Client: A lone phenylalanine sits among the arginines of this site on the Corynebacterium ribonuclease P protein component. What does such a surface ask of a 90-residue minibinder?

The target is: MNHVLPASQRLRRRSEFRAAIRGATSGSKLVVVHVVIRSTDPATADLINGPCVGVVCSKSVGNSVVRHTVARHLRHVAKNLVDDLPRNVDLVIRARPAAANASHSALAEAVTYCTNKAYGKARRREAKKAKDKKSES

The starting binder is: MSNKPLTKADRQEIADFLEVFMKLLLKGYGATVDAINSDKSLKITVIAKDSKGKERTFTSTYKYNGDKDTEEKLINFGIDFLEYIEKKLN

Backbone model:
Amino acid sequence: MNHVLPASQRLRRRSEFRAAIRGATSGSKLVVVHVVIRSTDPATADLINGPCVGVVCSKSVGNSVVRHTVARHLRHVAKNLVDDLPRNVDLVIRARPAAANASHSALAEAVTYCTNKAYGKARRREAKKAKDKKSES
Amino acid sequence: MSNKPLTKADRQEIADFLEVFMKLLLKGYGATVDAINSDKSLKITVIAKDSKGKERTFTSTYKYNGDKDTEEKLINFGIDFLEYIEKKLN
């Protein structure tokens, strides 16, 4: 049972969820993935825990039992993916209705694809912010 | 380009998501969240208890504007409203 996303890699704080859900986005038939790149605080380099993942299921996925089951499955899928991401990255995975009936491999492929695409968008947003800050002086 | 107008089904899916997401993030305030998607608007009503235990009611409406509506705008509407509520409840 070591394939469960550990507590240290789960989004817990309201501010973390809010920041991630506003982040760069990519969707498929099964899921939507939101990605934000956190600012690195130099004073906390030893305390960086991540990447962190939150999972949310809409009501259209099913009742509370179905939604909890899907959320657990998506956290399981996310466990392998987070090892490939920088520690300052947060994800929110949003389950779409079709996720309730999707196989493990279909979910893994969808989450991986959407995460890579959203991460690319997030990096471009960060590069643009750095460029805009330089031009403001 | 993902600039296609949101369908009614897209808007309903986003409304359902915001309802669950806001309930999750406002759980500590005992919140009830109702996101009502109509043809003209998305209306979100939140009933929650503030730090003194008093029941508060908050309502906000996003009026649809055809092909200018995007998923990002509806998501930001919900999150902006959530942040406003959190400030008022503390």

Consultant: We can compare each mutant with the baseline, meaning the best design so far. All structures and outcomes here are computed, and none is confirmed by experiment.

Client: What does D16E do in the binder's first helix?

Consultant: It is predicted to impair binding. D16 only grazes target S58, K59 and S60, and the mutant has no reliable pose to show why a longer acid fares worse.

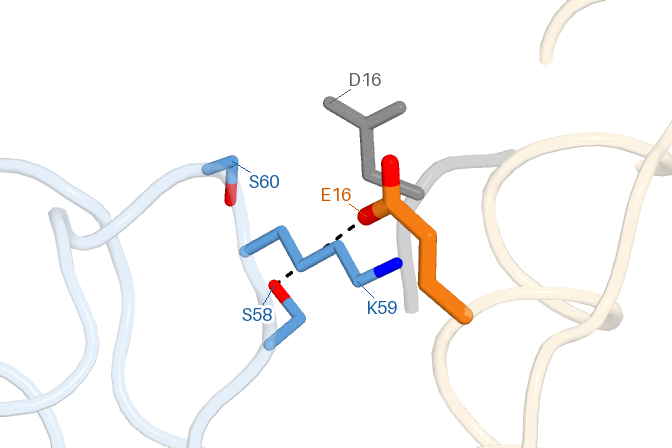
D16E beside target S58, K59 and S60, with the old side chain gray, the new one orange and target residues blue. In every panel, a dashed line is a polar contact in that particular model; some don't hold up in repeat predictions, and the text doesn't count them.

Client: And L25W with E71W, one in each helix?

Consultant: The pair scores below the baseline. L25 rests against target R14 and F17, while E71 forms a salt bridge with target R94. Tryptophan adds bulk at both positions and removes that charge, but the mutant's placement is uncertain and neither mutation can be singled out.

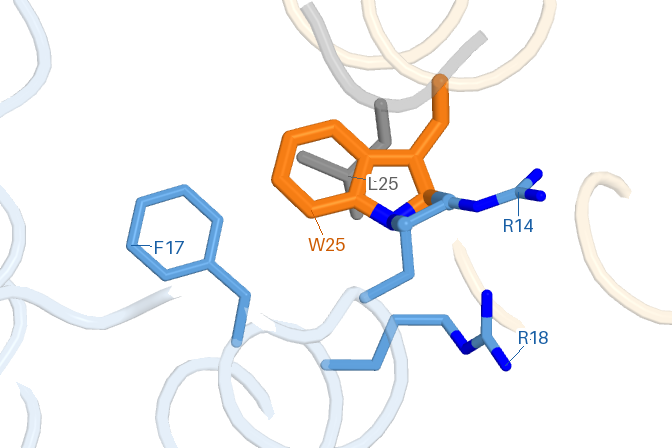
L25W with target R14, F17 and R18.

Client: What about V20E with I79L?

Consultant: This mutant is predicted to bind better and becomes the baseline. Binder position 20 keeps its contact with target S58 and loses K59, while position 79, in the second helix, keeps target I21 and R22 and loses R18. These contacts don't explain the gain.

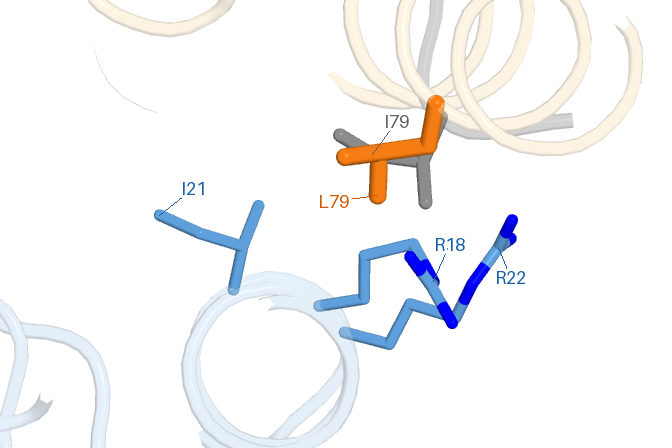
I79L among target R18, I21 and R22.

Client: How does N76Q fare in the second helix?

Consultant: It scores about level, so N76 stays. A hydrogen bond to target R22 fades to a glancing contact, suggesting that the bond is dispensable.

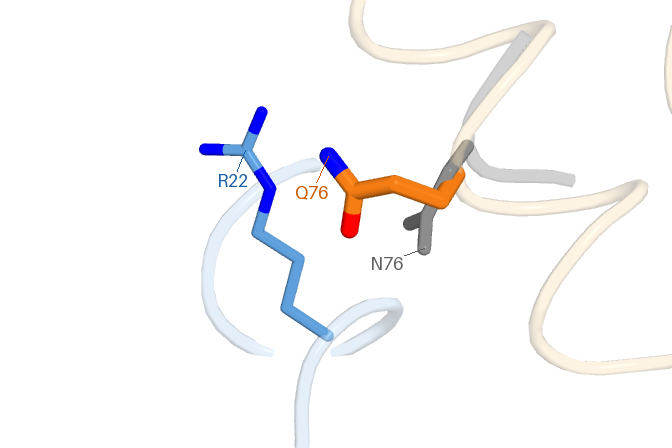
N76Q next to target R22.

Client: And E13Q in the first?

Consultant: It is predicted to be very damaging. E13 pairs with target R96 and lies against P97. Glutamine has a similar shape without the charge, so the lost salt bridge is a plausible cause, though there is no dependable pose to check.

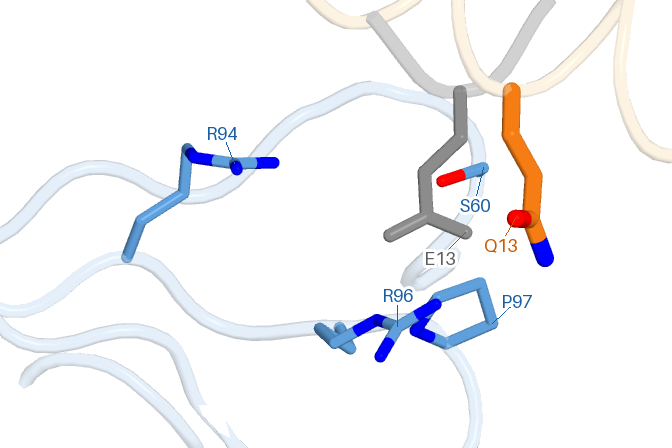
E13Q with target S60, R94, R96 and P97.

Client: What happens with Q12L and L24S?

Consultant: They come out behind in the prediction. Neither first-helix position touches the target consistently before or after, so the contacts offer no explanation.

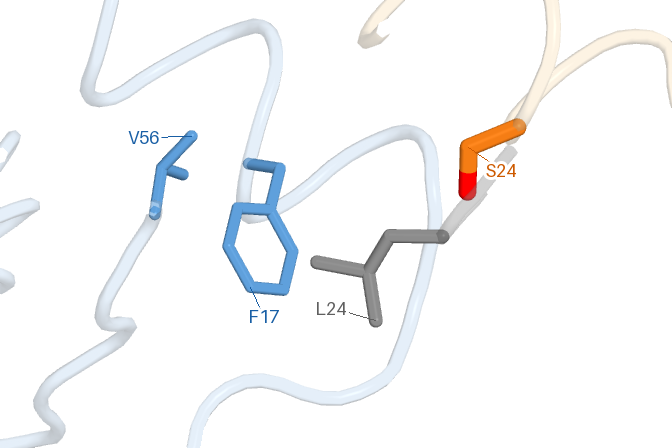
L24S with target F17 and V56.

Client: What about E71Y alone?

Consultant: It scores far below the baseline. The mutant cannot be placed with confidence, but tyrosine cannot reproduce the salt bridge to target R94, which suggests that this position suits an acid better than a large ring.

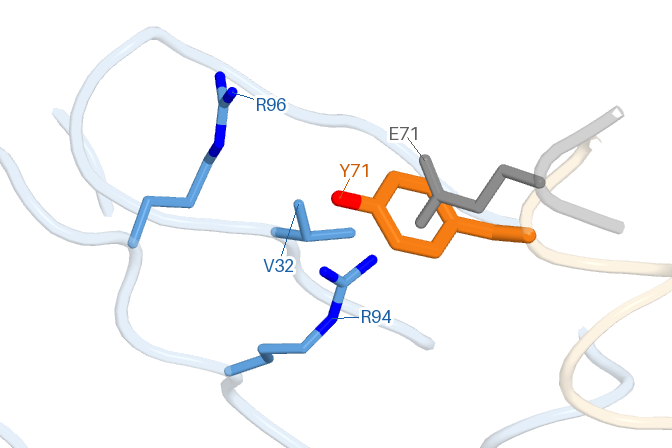
E71Y laid onto the earlier design's pose, with target V32, R94 and R96.

Client: And E13H together with D80L?

Consultant: The prediction is essentially unchanged, and neither is kept. H13 trades the salt bridge with target R96 for hydrogen bonds to S58, S60, R94 and the A95 backbone, while resting on R96 and P97. In the second helix, L80 gives up a salt bridge to target R22, and binder N76 loses its bond there too. Binder E20 gains a hydrogen bond to the backbone of target K59. The new bonds may offset the lost ones.

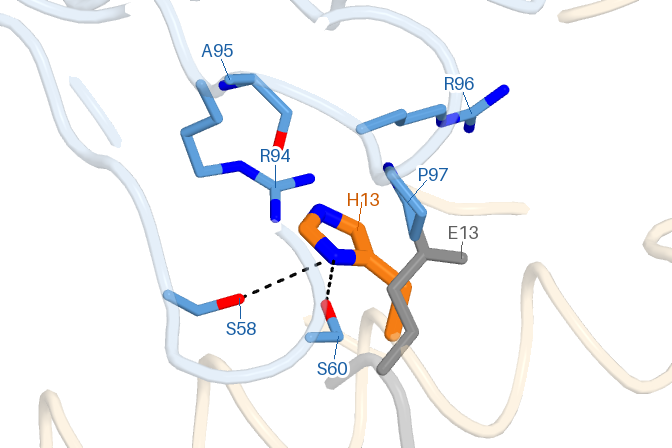
E13H among target S58, S60, R94, A95, R96 and P97.

Client: How about the binder's F17D with L25F?

Consultant: That mutant is predicted to bind much worse. Binder F17 nestles against target I21, V56 and R94, and L25 holds target R14 through packing and a backbone hydrogen bond. Putting a charge on a nonpolar patch is probably costly, but with paired mutations and no trustworthy pose the cause stays open.

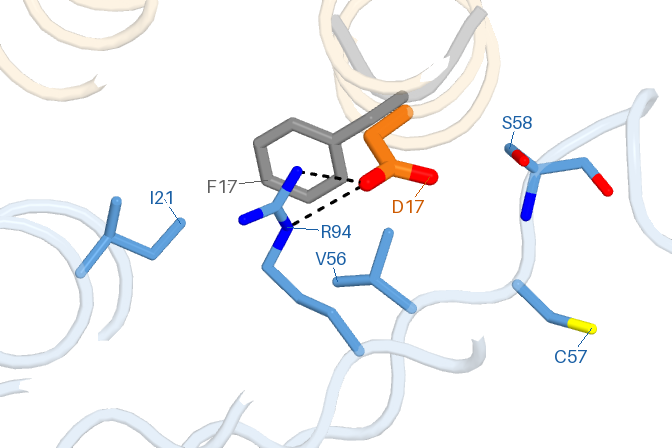
F17D with target I21, V56, S58 and R94.

Client: What does F21L do?

Consultant: It is predicted to improve binding greatly and joins the baseline. From the first helix, leucine touches target F17 and I21 just as phenylalanine does. The partners are the same, so a better fit for the smaller side chain is only an inference.

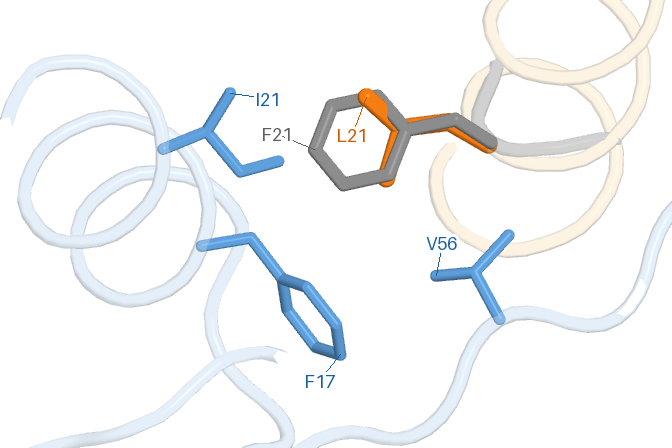
F21L beside target F17, I21 and V56.

Client: And N76Y?

Consultant: It comes out behind in the prediction. Tyrosine lies against target R22 and bonds to its backbone, replacing asparagine's hydrogen bond. Since glutamine is tolerated here, the ring's bulk may be the trouble.

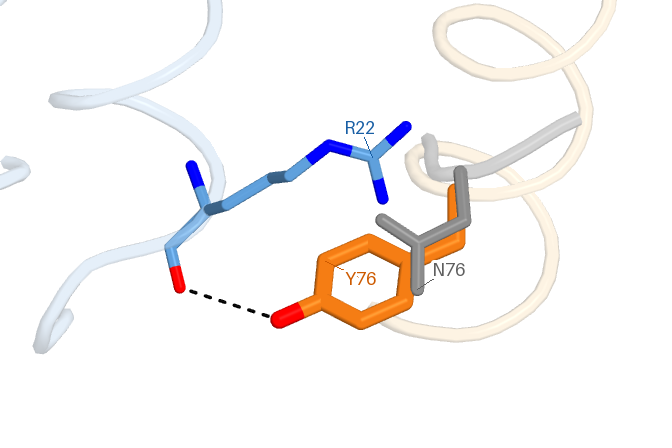
N76Y alongside target R22.

Client: What if E13Q is combined with L21I?

Consultant: Binding is predicted to be far worse. Q13 reduces the salt bridge with target R96 to a hydrogen bond and leaves P97. The new isoleucine keeps target I21 but exchanges F17 for V56. E13Q alone scores far below an earlier baseline, so it could account for much of this.

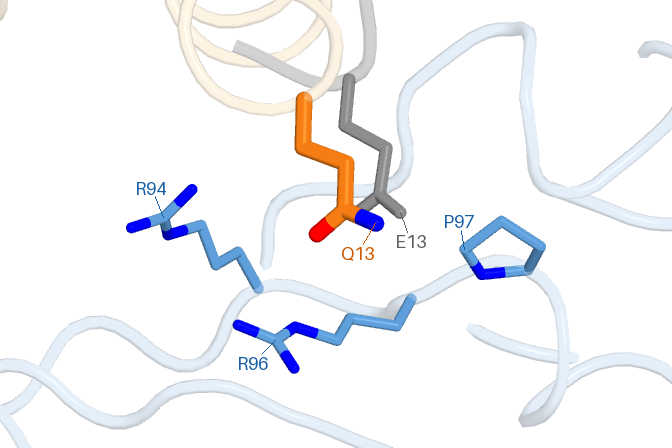
E13Q near target R94, R96 and P97.

Client: And L25Y with E83D?

Consultant: Together they score below the baseline. Y25 keeps leucine's contacts, adding target R18 and a hydrogen bond to the R14 backbone. In the second helix, D83 forms salt bridges with target R18 and R22, which E83 only brushes in this baseline. Binder L24 loses target F17, however, so the added contacts may come at the expense of nonpolar packing.

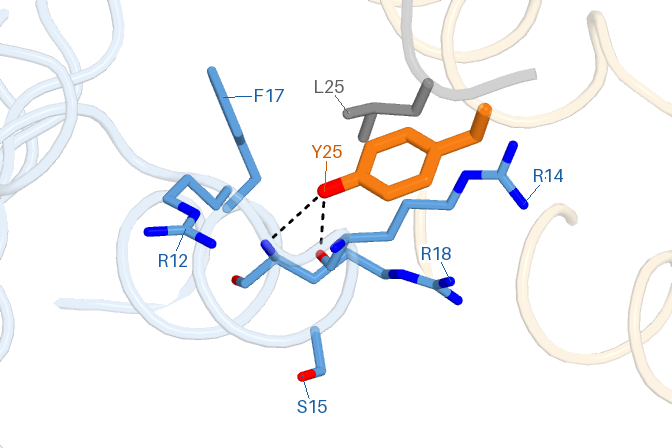
L25Y with target R14, F17 and R18.

Client: How does D10E compare?

Consultant: It makes no real difference to the prediction and is left out. D10, in the first helix, has no lasting target contact, and glutamate only just reaches target R96.

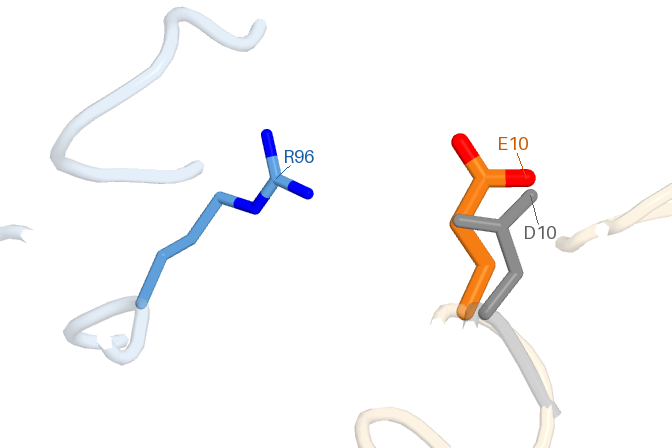
D10E and target R96.

Client: What about E19W?

Consultant: It is predicted to impair binding. Tryptophan leans on target K59 where this first-helix glutamate forms a salt bridge. Binder E13 gains a bridge to target R94 and binder Y29 a hydrogen bond to target R14, but these apparently don't compensate.

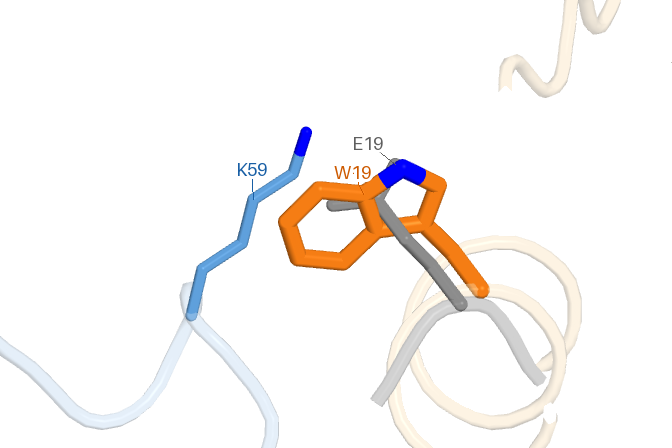
E19W beside target K59.

Client: And the binder's F17D with E86N?

Consultant: The pair is predicted to be damaging. D17 keeps target V56, bonds to S58 and pairs with R94, but loses I21. In the second helix, N86 still touches target R14 but forfeits salt bridges to R14 and R18. Binder L24 also parts from target F17. Lost packing, lost charge pairing or both could be responsible.

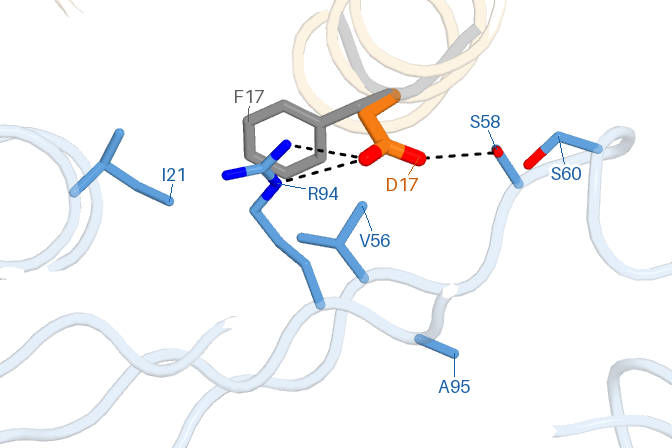
F17D among target I21, V56, S58 and R94.

Client: What does Y29N do in the binder's loop?

Consultant: It comes out ahead in the prediction and is carried forward. Tyrosine hardly meets target R14, whereas asparagine hydrogen-bonds to it. The compact amide probably presents its oxygen to the arginine more readily.

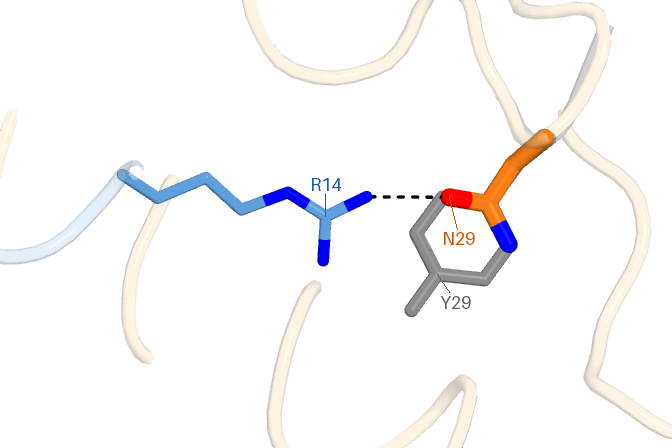
Y29N next to target R14.

Client: And L24Q?

Consultant: It scores on a par with the baseline, so L24 stays. Packing against target F17 gives way to faint contact with V55 and V56, and binder E86 loses its bridge to target R14. Neither lost contact seems essential here.

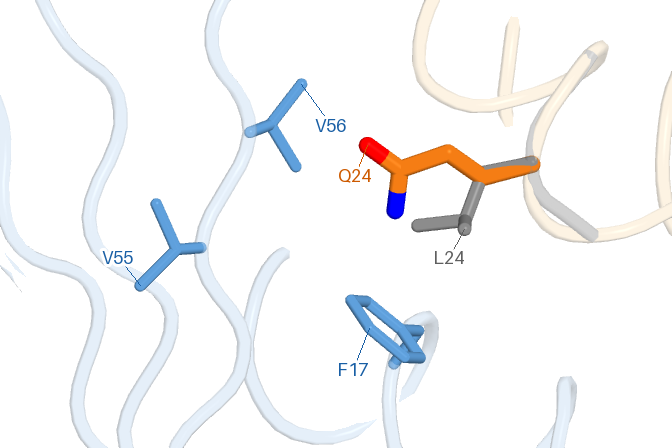
L24Q with target F17, V55 and V56.

Client: Which design is best overall?

Consultant: The one carrying V20E, F21L, Y29N and I79L, which is predicted to bind far better than the start and has a confidently modelled interface.

Its sequence is: MSNKPLTKADRQEIADFLEELMKLLLKGNGATVDAINSDKSLKITVIAKDSKGKERTFTSTYKYNGDKDTEEKLINFGLDFLEYIEKKLN

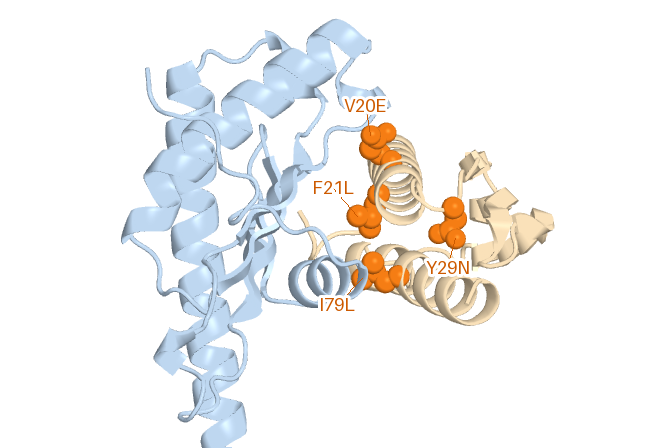
The final complex, with the target pale blue, the binder pale orange and side chains that differ from the start as orange spheres.

Client: So what does this target want from a binder?

Consultant: The predictions favor a nonpolar centre bordered by acids. Binder F17, L21, L25 and L79 cover the patch formed by target F17, I21 and V56, with leucine strongly preferred to phenylalanine at binder position 21. Around them, binder E13, E19 and E71 pair with target R96, K59 and R94 respectively, and binder E86 with target R14 and R18. A small amide at binder position 29 also suits target R14.

They disfavor glutamine at binder position 13, glutamate at 16, and large rings at 19, 71 and 76. Aspartate at 17 and aromatics at 25 also look worth avoiding, though that evidence comes only from paired mutations. Extra contacts alone are a poor guide, since several mutants gain them and are still predicted to bind worse.